# Reshaping a nanobody against a cupin protein

An asparagine stood out on the target, offering its amide to a nanobody amid strands and loops. That target was a cupin domain-containing protein from the TACK group of archaea. All structures and binding effects described here were computed, and none were measured.

Target sequence: MWKIIRSRESNFESYGKGVAEIKRLMRQSSSEGRFEGLGLLKVPSNGIFPKHIHPEREEIYYVLSGSGILMIEDSEVNVSEGDAVYISGNVQHGLKNPSIKDLLVLYATAFK

Starting nanobody: QVQLVESGGGLVQAGGSLRLSCVVSGSSSRILSMGWYRQAPGKQRELVAAITSAGETKYVDSVKGRFTISKDNAKKTVYLQMNSLKPEDTADYFCNLLIVSPDDGRVWGQGTQVTVSS

A model of the two together, with the target as the first chain:
């Protein structure tokens, strides 16, 4: 089976009382395959995507545009357009955007 | 502990001006960016203006040309100059910082009320 998901036919939705926005493109259960989800995460200027953990999932971020700070465990690391980040299920992570341009990130999650 | 104290709110007639101030005190955590947000009764808190550590600024469309965000690094103060005020600008105004912290690093002030009468 295959499908096409048209990003332009979806809208960003507020997350965390306006601190970030998410556009969910694909989501499926562990009985349907190993990939759980795919979507876009937008962290606006002065915004934050709060630190969190996904014990039963792996995650990849790919920075589509902008720049920001990855909060990862007890560290902060700069990320910018073209960077890819692998995050295992036991690693705390989040994002800050201290810049003016929106930080736009493609995220993908997979069941462990 | 970083603390934020807003001042300068009040009652003003439409077309008038106010200058909001936000004084930063407490620990020496590095400030990454600063912003002003507002929240009207029954509405969600929205970004009004942001300023980066380098001095770059961003405004919500409804205030462009009327509001100006600025900062004074020596006084650890961020300002919002609000000109040509309209009744729809009536809200609680909150100062906000994004700081260097391995946790979330977002700090809110207590807010200052702005009321614009017609």
């Amino acid at each position: 089976m295959w499908k096409i998901i048209r990003s332009r036919e979806s809208n960003f939705e507020s997350y965390g009382k306006g601190v970030a926005e998410i556009k969910r493109l694909m989501r499926q259960s562990s009985s349907e395959g190993r990939f759980e989800g795919l979507g876009l995460l937008k962290v606006p200027s002065n915004g934050i995507f709060p630190k969190h953990i996904h014990p039963e999932r792996e995650e990849i971020y790919y920075v589509l545009s902008g720049s920001g700070i990855l909060m990862i465990e007890d560290s902060e690391v700069n990320v910018s357009e073209g960077d890819a980040v692998y995050i295992s299920g036991n690693v705390q992570h989040g994002l800050k955007n201290p810049s003016i341009k929106d930080l736009l990130v493609l995220y993908a999650t997979a069941f462990k | 502990q970083v603390q934020l104290v807003e001042s300068g709110g009040g009652l003003v007639q439409a077309g008038g001006s106010l200058r909001l101030s936000c004084v930063v005190s407490g620990s020496s955590s590095r400030i990454l960016s600063m912003g002003w947000y507002r929240q009207a009764p029954g509405k969600q808190r929205e970004l009004v203006a942001a300023i980066t550590s380098a001095g770059e600024t961003k405004y919500v469309d409804s205030v462009k040309g009327r509001f100006t965000i600025s900062k004074d690094n020596a006084k650890k103060t961020v300002y919002l100059q609000m000109n040509s005020l309209k009744p729809e600008d009536t809200a609680d105004y909150f100062c906000n910082l994004l700081i260097v912290s391995p946790d979330d690093g977002r700090v809110w002030g207590q807010g200052t009320q702005v009321t614009v009468s017609s």

Numbering ran sequentially along each chain, without an antibody scheme. At the start, the asparagine, target Asn46, hydrogen-bonded to binder Ser33 and Tyr37, while its backbone bonded to binder Arg106. CDR2 lay against the target loop bearing Ser99 and Ile100, and CDR3 reached target Ile48, Lys51 and Lys96. Each mutant was made from the template, meaning the best design so far, and compared with it.

## p.Ser33Met + p.Leu98Gln + p.Asp104Tyr

With these changes, predicted affinity fell sharply, and no reliable complex emerged. In CDR1, Ser33 had bonded to target Asn46. In CDR3, Leu98 had rested against target Asn46, Lys96 and Pro98, and Asp104 had bonded to the backbone of target Lys51. Any of the replacements could have been responsible.

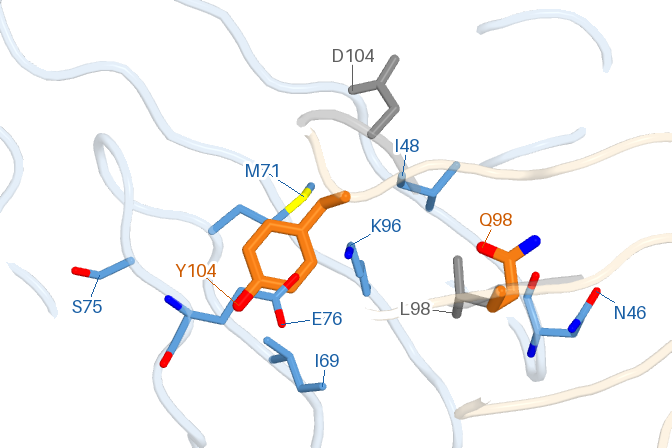
p.Leu98Gln + p.Asp104Tyr overlaid on the template pose near target Asn46, Ile48 and Lys96, with old side chains gray, new ones orange and target residues blue. In every panel, a dashed line is a polar contact in that particular model; some don't hold up in repeat predictions, and the text doesn't count them.

## p.Leu32Ile + p.Thr57Tyr + p.Ser101Gly

This mutant underperformed badly in silico and could not be placed with confidence. Leu32 in CDR1 had leaned on target Ile69, whereas Thr57 in CDR2 and Ser101 in CDR3 had only grazed the target. Altered packing or a looser loop might explain the loss.

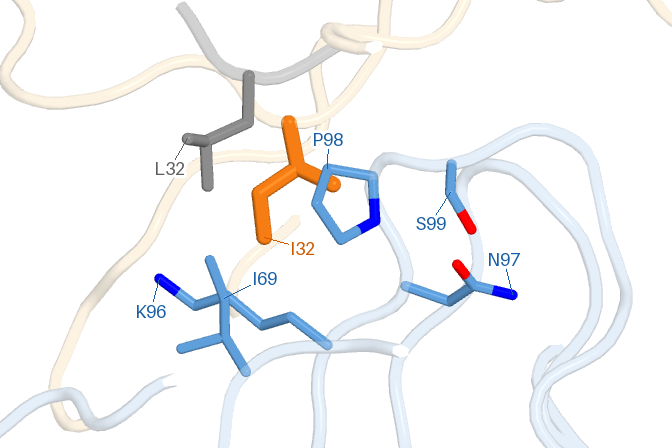
p.Leu32Ile overlaid on the template pose beside target Ile69 and Pro98.

## p.Val100Leu

Predicted affinity held steady with this CDR3 change. Valine had only brushed target Glu76 and Lys96, and the longer leucine settled against Glu76. Nonpolar contact with a charged residue apparently offered little, and the template was retained.

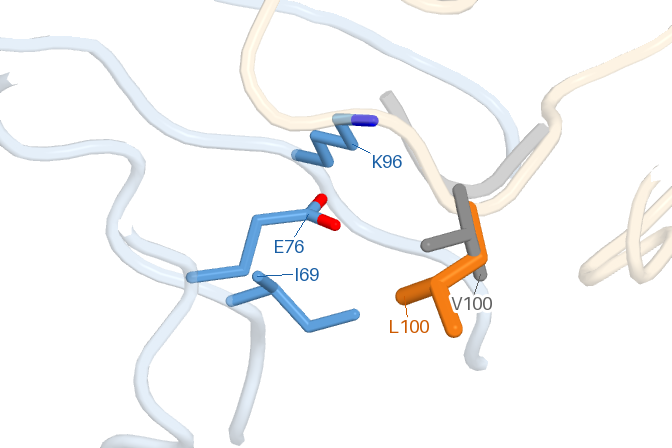
p.Val100Leu beside target Ile69, Glu76 and Lys96.

## p.Ser29Thr

This CDR1 change was predicted to be harmless, though no improvement. Neither serine nor threonine made lasting contact with the target, and the extra methyl group was not adopted.

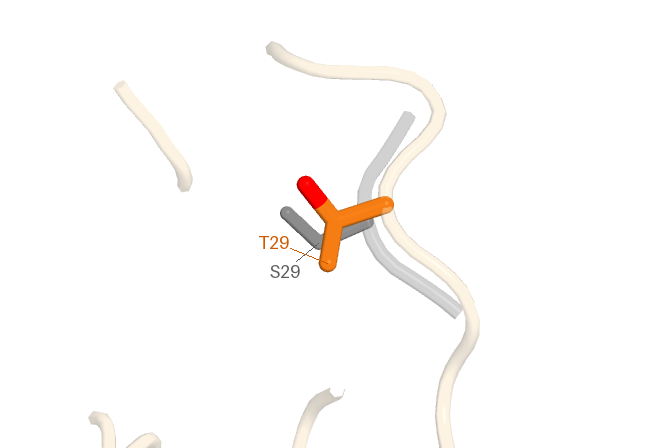
p.Ser29Thr, with no target residue near enough to draw.

## p.Ser33Tyr

Tyrosine here was predicted to diminish binding severely, leaving no dependable pose. The serine had bonded to target Asn46 while fitting against target Pro98. Tyrosine also has a hydroxyl, but on a ring probably too large for that space.

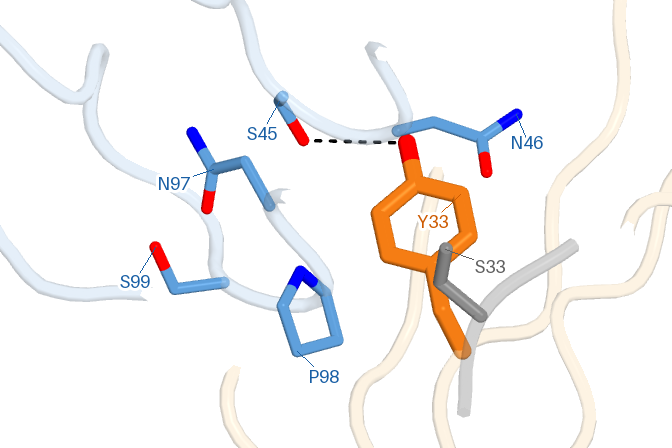
p.Ser33Tyr near target Ser45, Asn46 and Pro98.

## p.Ser33Gly

Glycine also underperformed heavily in silico, with no convincing complex. It could cause no crowding, but lacked the hydroxyl offered to target Asn46. Taken with tyrosine, this suggested that the position needed a side chain both small and polar.

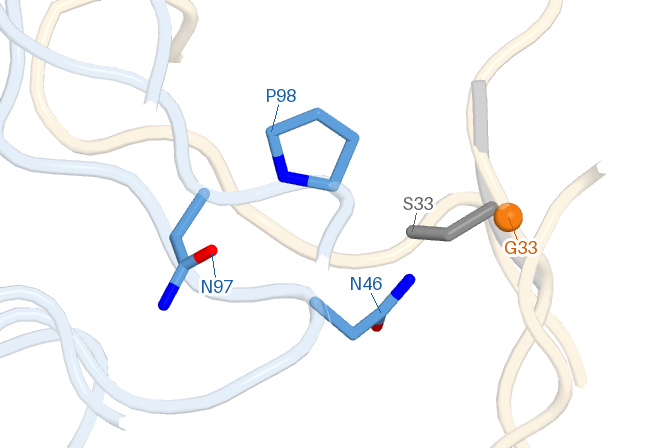
p.Ser33Gly overlaid on the template pose near target Asn46 and Pro98.

## p.Leu32Val

Predicted affinity fell with valine, and the pose became uncertain. Leucine had reached target Ile69, a natural hydrophobic partner. Valine is shorter and, like the isoleucine tried earlier, branches close to the backbone, a shape that may have fitted poorly.

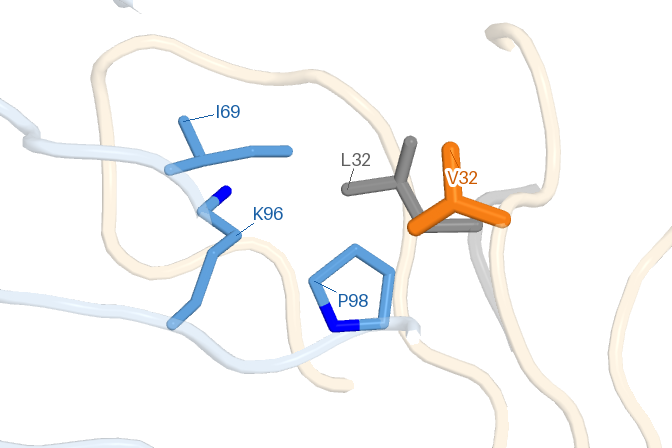
p.Leu32Val near target Ile69, Lys96 and Pro98.

## p.Ser29Thr + p.Val100Leu + p.Ser101Arg

This combination outperformed the template in silico and replaced it. Thr29 remained out of contact, while Leu100 and Arg101 only skimmed target Glu76 and Lys96. Elsewhere, the binder's Met34 backbone gained a bond to target Asn46, Gln44 met target Ser14, and Arg45 came near the like-charged target Lys17. Binder Ser33, Pro102 and Asp104 lost contacts with target Pro98, Lys51 and Ile48, respectively.

The first two changes had been neutral alone, which pointed to Arg101 or to the combination. Attraction to Glu76 was conceivable, but no salt bridge appeared, and the contacts left the gain unexplained.

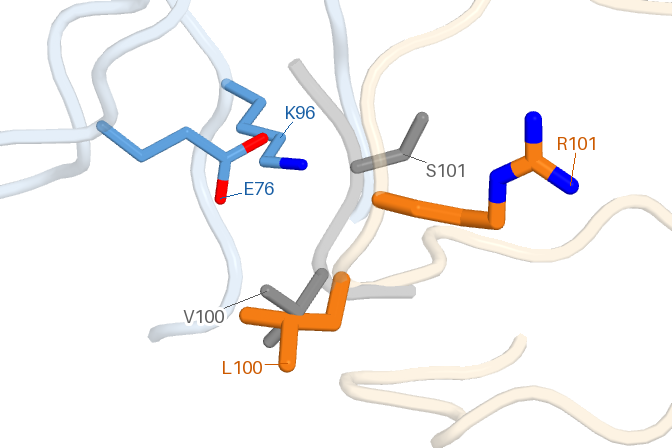
p.Val100Leu + p.Ser101Arg beside target Glu76 and Lys96.

## p.Ile99Glu

Against the new template, this CDR3 change was predicted to be very harmful, and no trustworthy pose remained. Ile99 had bonded to target Lys96 through its backbone. Glutamate could in principle do the same, so the hydrophobic side chain may have held that backbone in position.

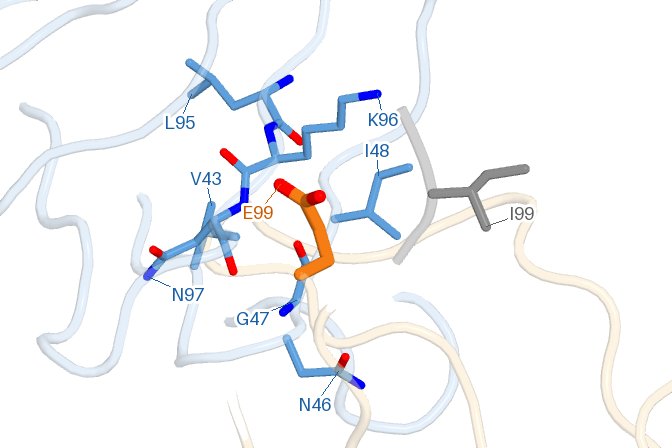
p.Ile99Glu overlaid on the template pose near target Ile48, Leu95 and Lys96.

## p.Leu100Val + p.Arg101Ser + p.Arg106Asn

Predicted affinity fell steeply, and the complex lost definition. Two changes merely restored starting residues, so suspicion fell on the third. Arg106 in CDR3 had lain across target Val19 and Ile48 while bonding to the Asn46 backbone, a span probably beyond asparagine.

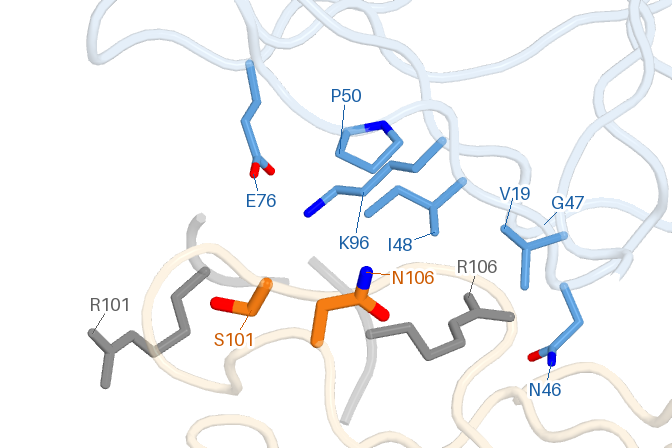
p.Arg101Ser + p.Arg106Asn overlaid on the template pose near target Val19, Asn46, Ile48 and Glu76.

## p.Asn96Ser + p.Leu100Ala + p.Arg106Ser

Together, these CDR3 changes were predicted to diminish binding greatly. The nanobody adopted a different pose, in which Ser96 and Ser106 had no stable partners and Ala100 grazed target His54 and Arg57. Losing Arg106 again plausibly contributed, although all three side chains had shrunk.

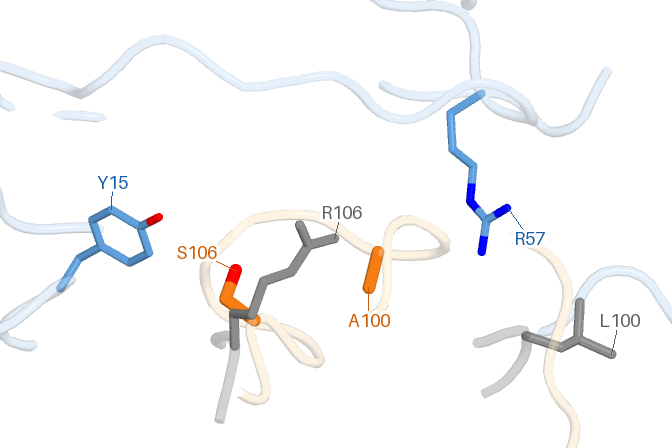
p.Leu100Ala + p.Arg106Ser near target Tyr15 and Arg57, with the template overlaid on the mutant's pose.

## p.Asp103Gly

This CDR3 mutant underperformed in silico. Aspartate had lightly touched target Ile48, and glycine lay loosely by target Lys51 and Met71. Binder Ser33 and Asp104 regained their packing, but Met34 lost its bond to target Asn46, and Gln44 and Ala50 parted from target Ser14 and Ser45. A more flexible loop may have shifted the fit.

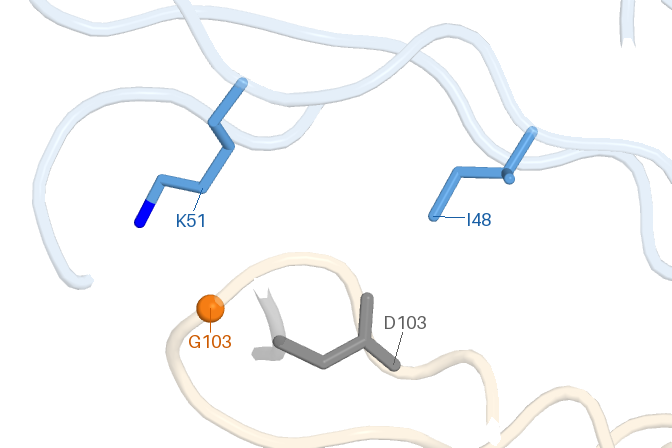
p.Asp103Gly near target Ile48 and Lys51.

## p.Glu56Pro + p.Leu98Phe + p.Leu100Ile

A large fall in predicted affinity followed, with no credible pose. Glu56 in CDR2 had rested on target Ile100, and binder Leu98 had nestled among target Asn46, Ile48, Lys96, Asn97 and Pro98. Proline could have distorted CDR2, or phenylalanine overfilled that niche, but neither was tested alone.

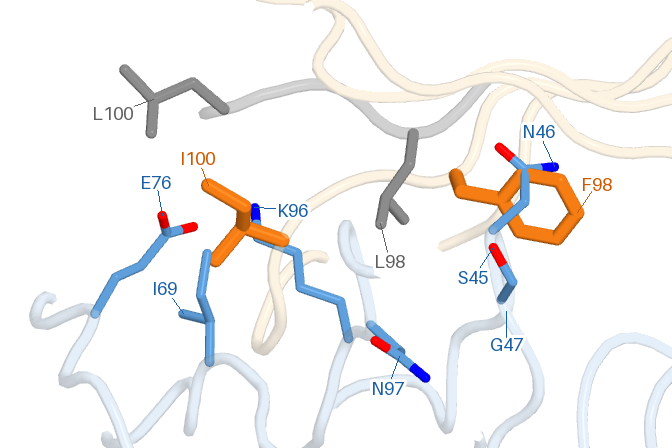
p.Leu98Phe + p.Leu100Ile overlaid on the template pose near target Asn46, Glu76 and Lys96.

## p.Lys58Arg + p.Leu100Ile + p.Arg101Pro

This trio was predicted to be highly harmful, leaving the binding mode unresolved. Lys58 in CDR2 had packed against target Ile100 and formed a salt bridge with target Asp102. Arginine kept the charge but altered its geometry, while proline constrained the CDR3 backbone. Their effects could not be separated from that of the isoleucine.

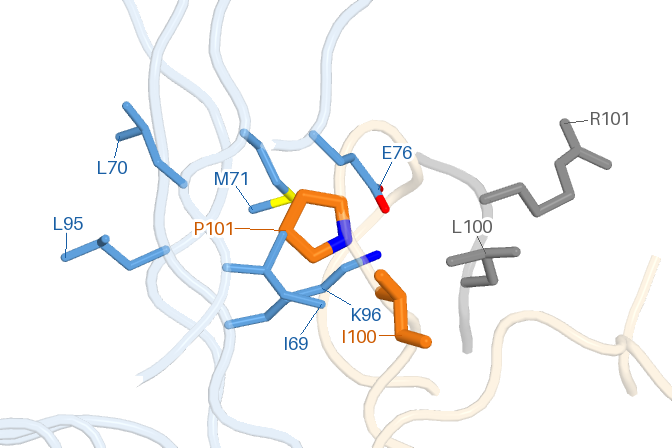
p.Leu100Ile + p.Arg101Pro overlaid on the template pose near target Ile69, Glu76 and Lys96.

## p.Glu56Trp

Tryptophan underperformed by a wide margin in silico. Like the glutamate, it lay against target Ile100, so the contacts did not explain the drop. A larger hydrophobic surface was evidently not enough.

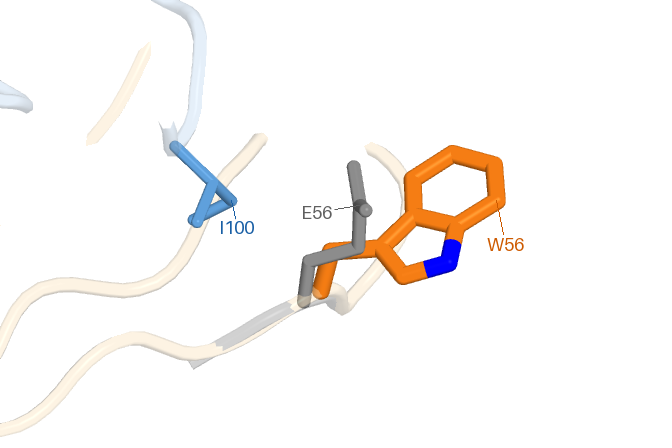
p.Glu56Trp beside target Ile100.

## p.Leu97Gln

Predicted affinity fell markedly, and no secure pose was found. Leu97 in CDR3 had made only glancing contact with target Asn46. Its role may have been to support the loop from within, which polar glutamine would do less well.

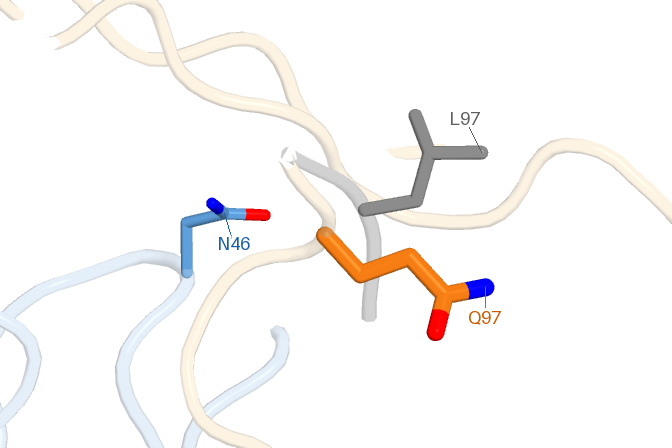
p.Leu97Gln overlaid on the template pose near target Asn46.

## p.Ile99Phe

This change was predicted to diminish binding strongly and yielded no reliable complex. Since glutamate had also fared badly, hydrophobicity alone seemed insufficient. Isoleucine's compact, branched shape probably supported the backbone bond to target Lys96.

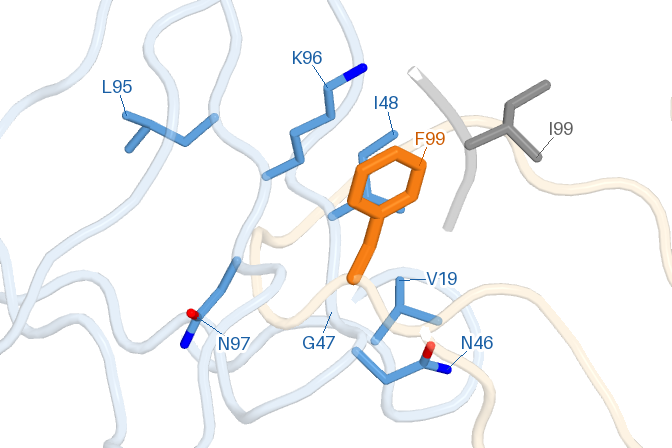
p.Ile99Phe overlaid on the template pose near target Ile48, Leu95 and Lys96.

## p.Asn96His

Histidine at the base of CDR3 was predicted to boost binding substantially, and this mutant became the template. The binder's asparagine had scarcely reached target Asn46, whereas histidine hydrogen-bonded to both its side chain and its backbone. The imidazole ring, able to donate and accept hydrogen bonds, probably supplied the reach and geometry needed.

Binder Ser33 also regained target Pro98. The gain came despite binder Leu32, Met34 and Gln44 losing contacts with target Pro98, Asn46 and Ser14, respectively.

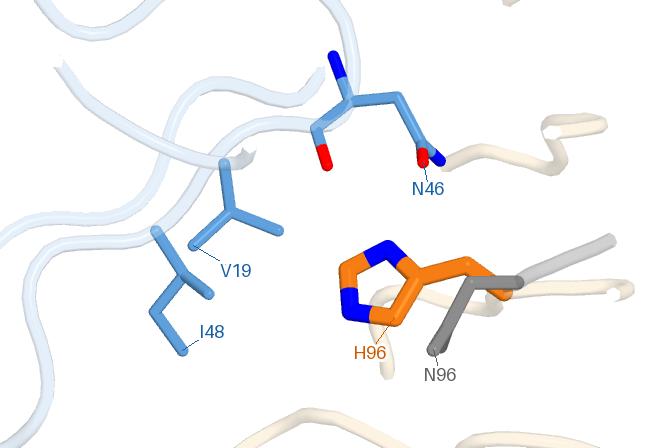
p.Asn96His near target Val19, Asn46 and Ile48.

## What the predictions favored

The best design carried p.Ser29Thr + p.Asn96His + p.Val100Leu + p.Ser101Arg. It far outperformed the starting nanobody in silico, with a confidently modelled interface.

Final nanobody: QVQLVESGGGLVQAGGSLRLSCVVSGSSTRILSMGWYRQAPGKQRELVAAITSAGETKYVDSVKGRFTISKDNAKKTVYLQMNSLKPEDTADYFCHLLILRPDDGRVWGQGTQVTVSS

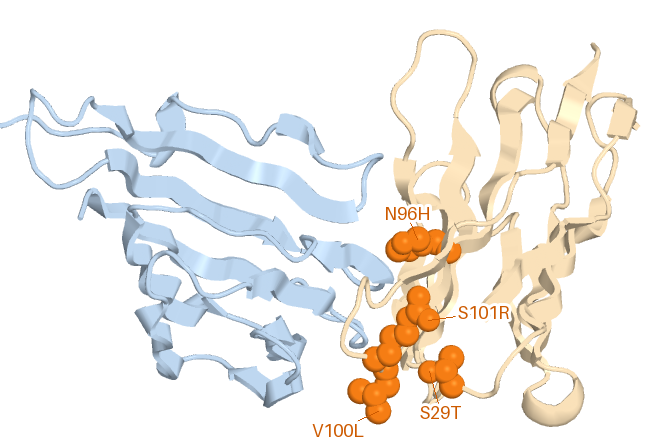
The final complex, with the target pale blue, the binder pale orange and side chains differing from the start as orange spheres.

Above all, the predictions favored hydrogen-bonding partners around target Asn46: a small serine at binder position 33, histidine at 96 and the framework's Tyr37. Beside them, binder Leu98 supplied aliphatic packing, while Ile99 and Pro102 made backbone bonds to target Lys96 and Lys51. The long binder Arg106 covered target Ile48, and Trp108 covered target Val19. In CDR2, Thr52, Glu56 and Lys58 gathered around target Ile100, with the lysine's positive charge meeting target Asp102.

Conservative changes were tolerated at peripheral binder positions 29 and 100. The predictions disfavored bulk or glycine at 33, valine at 32, tryptophan at 56, glutamine at 97, glutamate or phenylalanine at 99, glycine at 103 and, less certainly, short side chains at 106. They favored keeping the side chains that appeared to shape the loops while strengthening the polar fit to target Asn46.